A tyrosine stands out among the alanines and glutamates of one helix in the target, a glutathione-specific gamma-glutamylcyclotransferase from Methyloceanibacter. The design is a 70-residue minibinder with three helices. Every complex here is a computed model, and every binding outcome a prediction drawn from it.

Target: MWLFGYGSLMWDGWETRYGCRQRVHAVAPEHRRVFNKKSLERWGTHAQPGLTLNLAPAHEEAHRCRGIAFEFPDEHQTEIEAYLSARETCHASEIAVRLPDEAVTARTYIYDGPRLIENGLTLQERAAMILVAEGIAGSSYDYIANVRAHLDRLGVNDPAVDELWHAVAAARNGDKYE

Starting binder: MNDDYSEEEEEELIKKYKKKIRKYIPDISESGAQYFASALFEMSDQIPEENIDEYLKIIKEVYEEFKESQ

The starting binder, our first working design, has no reliable pose on the target. How does S6T, in the loop before helix 1, alter the interaction? It is predicted to leave it essentially unaltered. The pose stays uncertain, and the mutation is dropped.

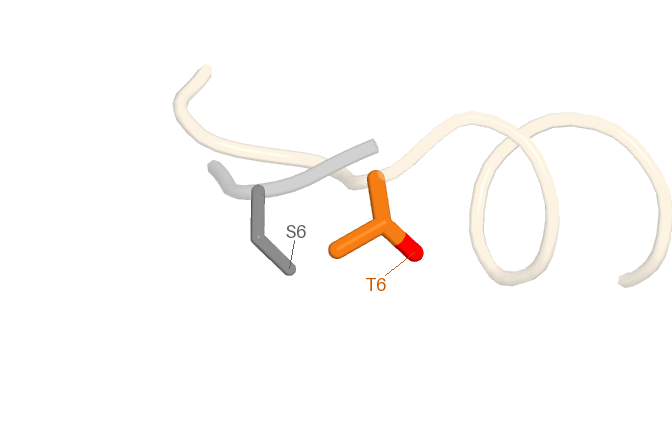
S6T, with no target residue near enough to draw; close-ups show old side chains gray, new ones orange and target residues blue. These views use one predicted model apiece and draw its polar contacts as dashes; some don't hold up in repeat predictions, and the text doesn't count them.

Do L13Y, G32A and I58A, one in each helix and none with known contacts, push affinity up or down? Far up, by prediction, and this becomes the working design. A pose emerges with binder A58 against target A82, while Y13 and A32 make no lasting contact. A smaller residue at 58 may let the helices approach, but no mutation can take sole credit.

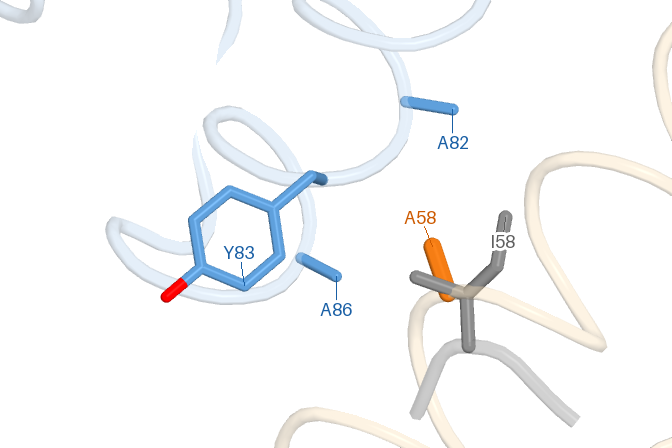
I58A with target A82, Y83 and A86.

Binder A58 touches target A82, and binder F66 touches target R42. True or false: the A58D, F66R variant binds less tightly than the working design? True, far less in the prediction. No reliable pose remains. Aspartate may bury a charge, and arginine may repel R42.

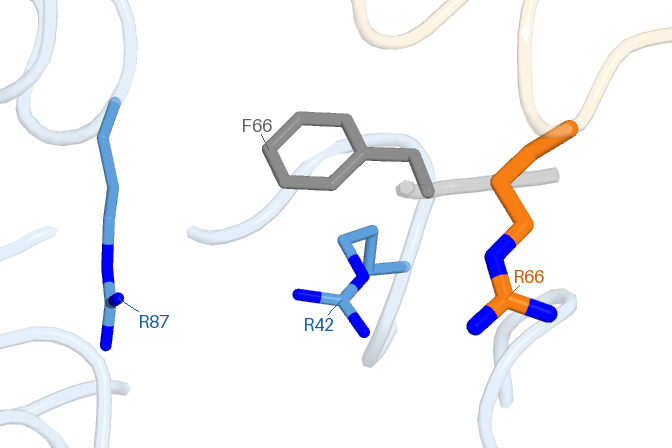
F66R overlaid on the earlier pose, with target R42 and R87.

M43, on binder helix 2, rests against target S85, C90 and H91, with a backbone hydrogen bond to H91. Is binding up, down or flat after M43T with A58W? Predicted binding is sharply down, and the pose becomes uncertain. Threonine may be too short, or tryptophan too bulky beside target A82.

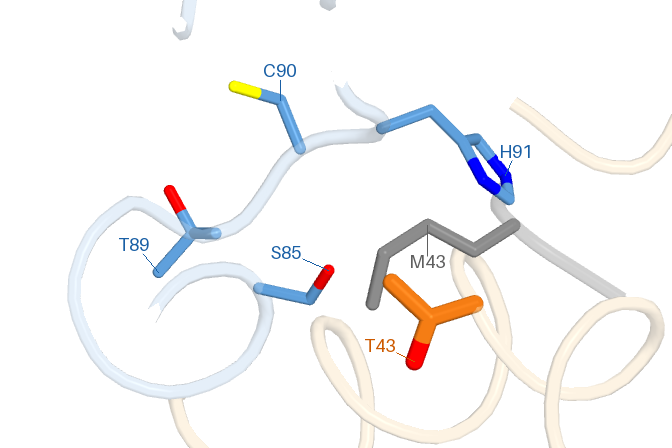
M43T with target S85, T89, C90 and H91.

Binder A39, on helix 2, lies against target T89. What does A39R do to the interaction? It greatly diminishes it in the model, leaving no dependable pose. A long, charged side chain probably fits poorly here.

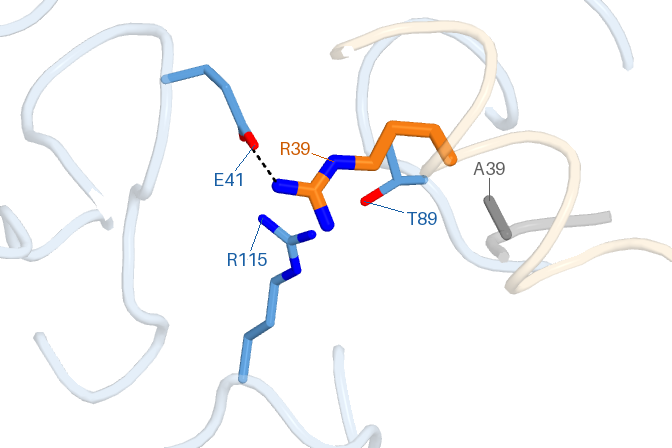
A39R with target E41, T89 and R115.

Binder E42 touches target P114, binder E61 meets Y83 and forms a salt bridge with R17, and binder V62 sits against Y83, A86 and R87. Which way would you expect E42T, E61D and V62L to move affinity? The prediction is steeply down, with no trustworthy pose. Shortened side chains may lose their reach, or leucine may crowd valine's niche.

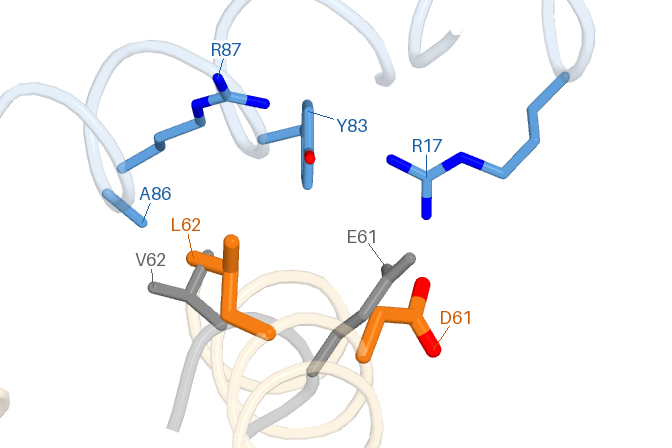
V62L and E61D with target R17, Y83, A86 and R87.

Binder A32 has no regular partner, A39 meets target T89, and I59 grazes target A86. Is it true that A32S, A39G and I59L weaken binding? Yes, as modelled. Binder L59 and Y55 now lean on A86, but G39 loses T89. Glycine removes a packing methyl and tends to destabilize helices, which may outweigh those gains.

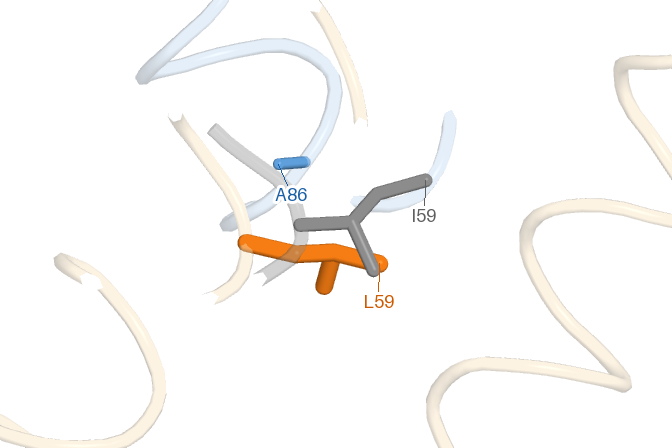
I59L with target A86.

E61, on binder helix 3, pairs with target R17 and touches Y83. Up, down or flat after E61I? Predicted binding is up, and this becomes the working design. Isoleucine gives up the salt bridge and keeps Y83, suggesting that a nonpolar surface beside the ring is worth more than the charge pair.

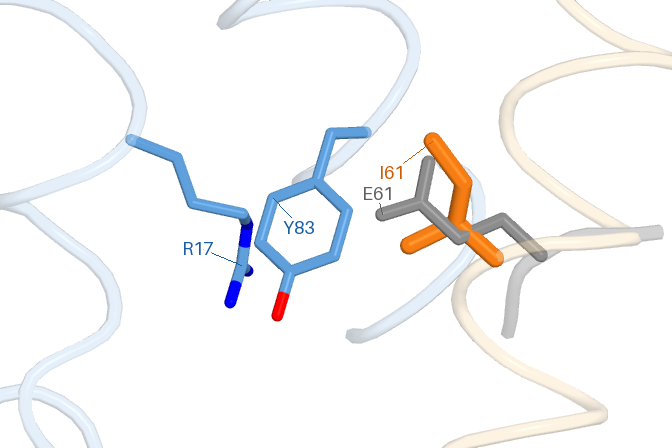
E61I with target R17 and Y83.

Binder A39 meets target T89, Y55 meets A82, and I59 brushes A86. How do A39L, Y55L and I59R change the interaction? The computed interaction is much diminished. L39 keeps T89, L55 touches A82, S85 and A86, and R59 hydrogen-bonds to the A86 backbone. However, binder Y35 loses T89, perhaps displaced by the larger residue one turn away.

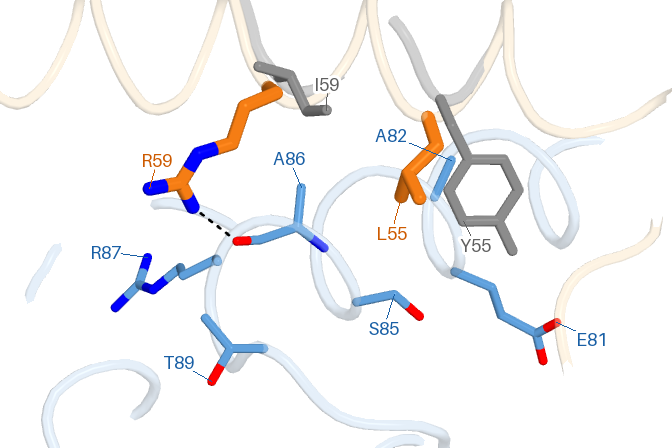
Y55L and I59R with target E81, A82, S85, A86, R87 and T89.

On binder helix 3, I52 has no steady partner and F66 touches target R42. Do I52L and F66E raise or lower affinity? They are predicted to raise it, and both join the working design. L52 stays off the target, E66 lies against R42, and binder E54 gains target A82. Glutamate plausibly suits an arginine neighbor, although no salt bridge appears and leucine may contribute.

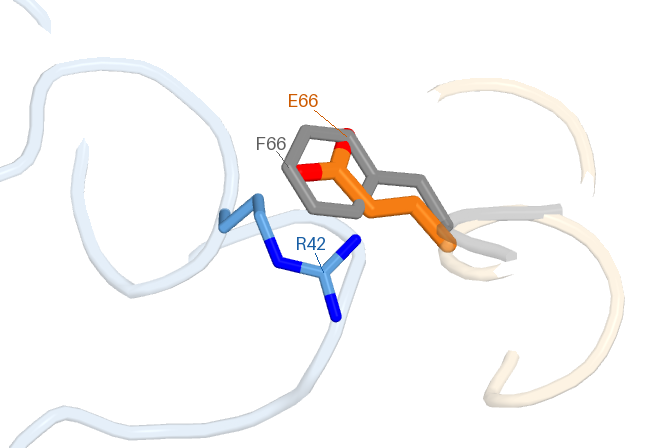
F66E with target R42.

Binder L40 makes no consistent contact, while Y55 covers target A82 and S85. True or false: L40I with Y55F binds less tightly? True, according to the model. F55 shifts to S85 and A86, binder M43 gains T89, and binder E54 leaves target E79 and A82. Losing the hydroxyl may reseat helix 3, though isoleucine could also disturb the fold.

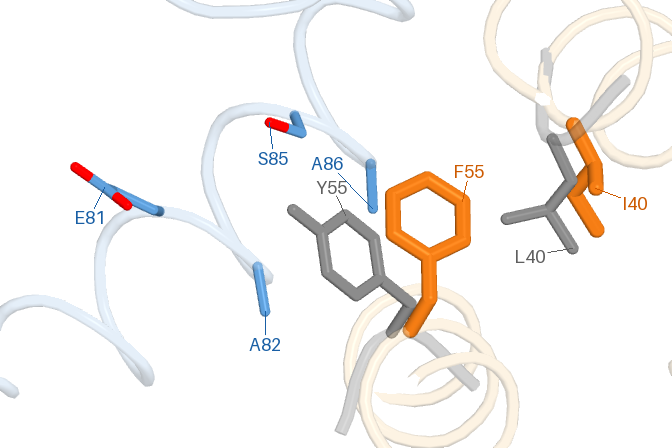
Y55F and L40I with target E81, A82, S85 and A86.

Binder M43 meets target S85, C90 and H91, and Y55 meets A82 and S85. Binder E65 forms a salt bridge with R17, and both touches and hydrogen-bonds to Y83. Where does binding go after M43Q, Y55F and E65D? Down, by prediction. Q43 bonds to the S85 backbone and touches T89 and C90, but not H91. F55 trades A82 for A86, and D65 keeps its polar links without packing on Y83. Lost packing may outweigh a new salt bridge from binder E42 to target R115.

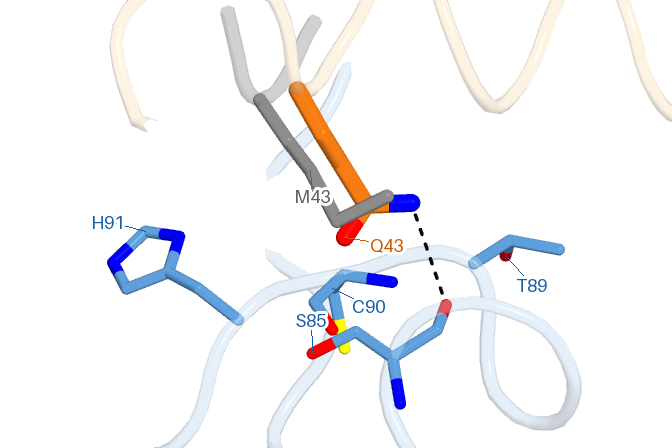
M43Q with target S85, T89, C90 and H91.

Binder A39 adjoins target T89, and Y55 adjoins A82 and S85. What effect do A39S and Y55F have? The modelled interaction is greatly diminished. Both positions keep those partners and F55 adds H91, while binder E54 leaves E79 and A82. These small shifts hardly explain so large a drop.

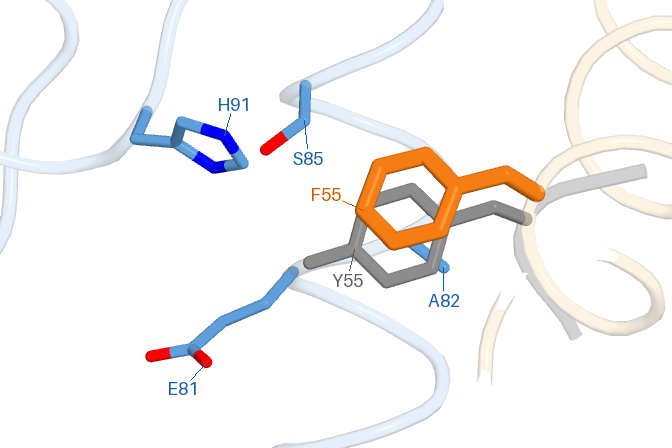
Y55F with target E81, A82, S85 and H91.

Does M43F, replacing the methionine against target S85, C90 and H91, push affinity up or down? Far down, in the prediction. The ring keeps those neighbors and adds T89, but binder S31 loses its hydrogen bond to target E41. A rigid ring may shift helix 2 where flexible methionine fits.

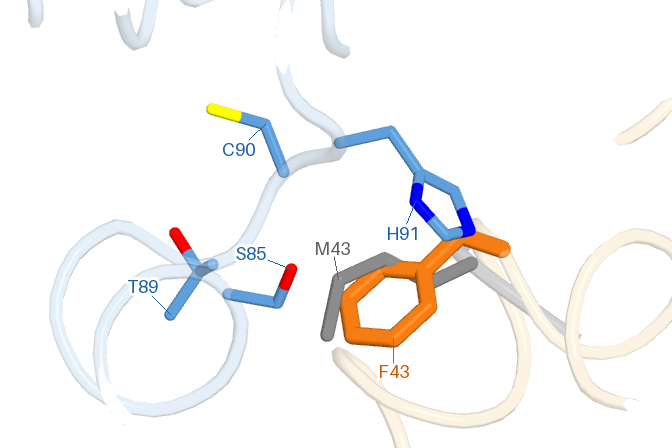
M43F with target S85, T89, C90 and H91.

Binder M43 lies on target S85, C90 and H91, and E65 engages R17 and Y83. Is it true that M43Q with E65D binds less tightly? Yes, as computed, so this pair costs something even with Y55 intact. Q43 again bonds to S85 and loses H91, D65 keeps only R17, and binder A58 loses Y83. Weaker coverage of the two target rings may be responsible.

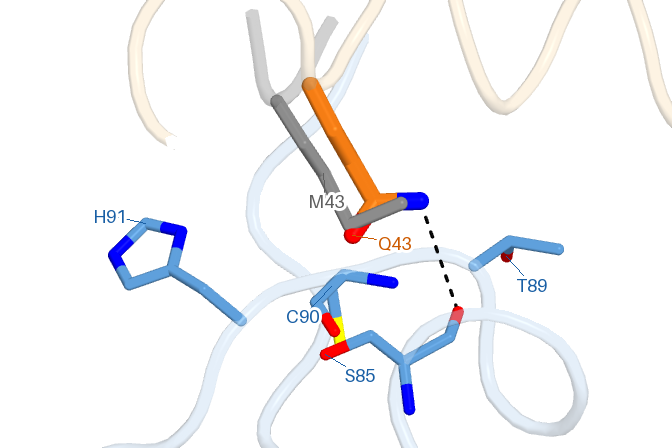
M43Q with target S85, T89, C90 and H91.

Y35, on binder helix 2, rests on target T89, and Y55 on A82 and S85. Up, down or flat after Y35Q with Y55F? Predicted binding is far down. F55 retains its partners, but Q35 leaves T89 and only skims target E41 and R115. Losing the aromatic cover over T89 probably contributes.

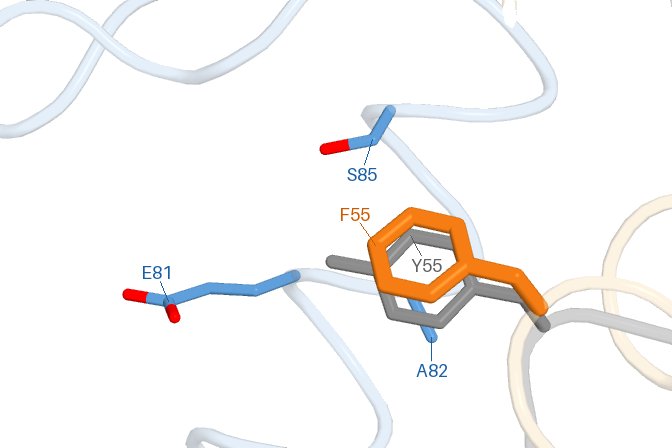
Y55F with target E81, A82 and S85.

Binder A39 touches target T89, M43 touches S85, C90 and H91, and Y55 touches A82 and S85. How do A39S, M43Q and Y55F alter the interaction? It is predicted to weaken. S39 keeps T89, and Q43 keeps C90 and H91 while bonding to the S85 backbone. F55 moves from A82 to A86. The drop is milder than without M43Q, so these effects apparently do not simply add.

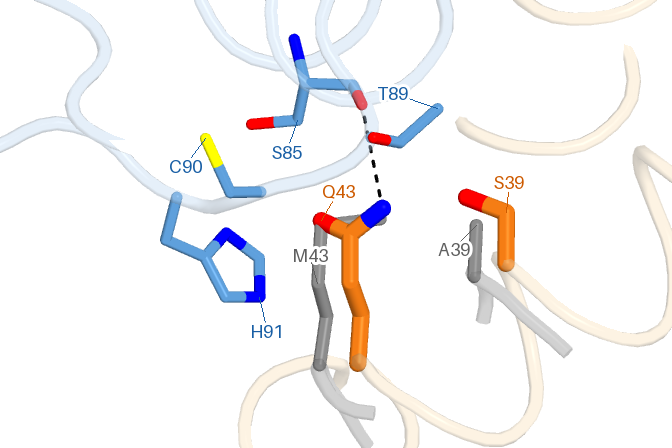
M43Q and A39S with target S85, T89, C90 and H91.

Which way does A39S alone, beside target T89, move affinity? Down, the model says. Serine still touches T89, so the contacts offer no explanation. Its added polarity or weaker helix preference may be the cost.

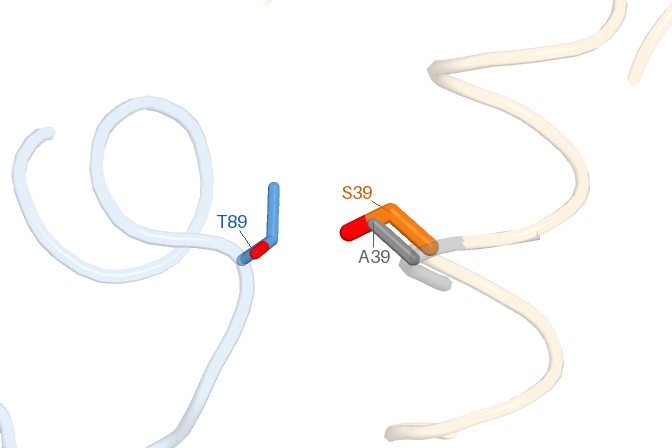
A39S with target T89.

The best design overall carries L13Y, G32A, I52L, I58A, E61I and F66E. It has a confidently modelled interface and is predicted to bind far better than the start.

Final binder: MNDDYSEEEEEEYIKKYKKKIRKYIPDISESAAQYFASALFEMSDQIPEENLDEYLKAIKIVYEEEKESQ

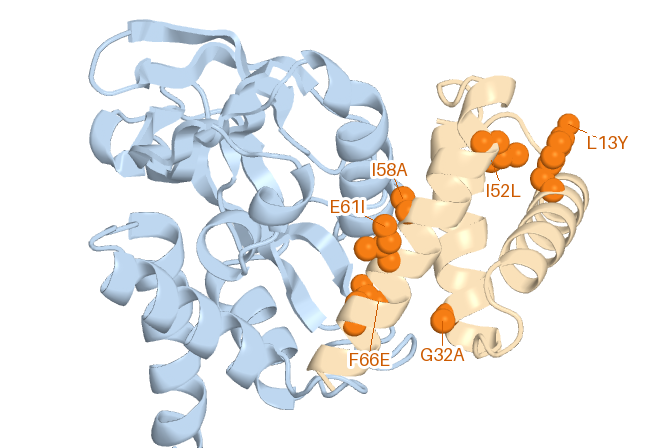
The final complex, with target pale blue, binder pale orange and mutated side chains as orange spheres.

The predictions favor a binder whose helix 3 lays compact nonpolar side chains along the target helix bearing Y83: A58 against A82 and Y83, I61 against Y83, and V62 against Y83, A86 and R87. Beside these, they favor Y55 over A82 and S85, and glutamates at 65 and 66, facing target R17 and R42. On binder helix 2, they favor Y35 and a small, nonpolar A39 against T89, with flexible M43 across S85, C90 and H91.

The clearest things to avoid are arginine or serine at binder position 39 and phenylalanine at 43. Charge or bulk at 58, arginine at 66 and replacement of Y35 or Y55 also look unfavorable, though these were tried only in combinations. Extra contacts alone do not assure better predicted binding.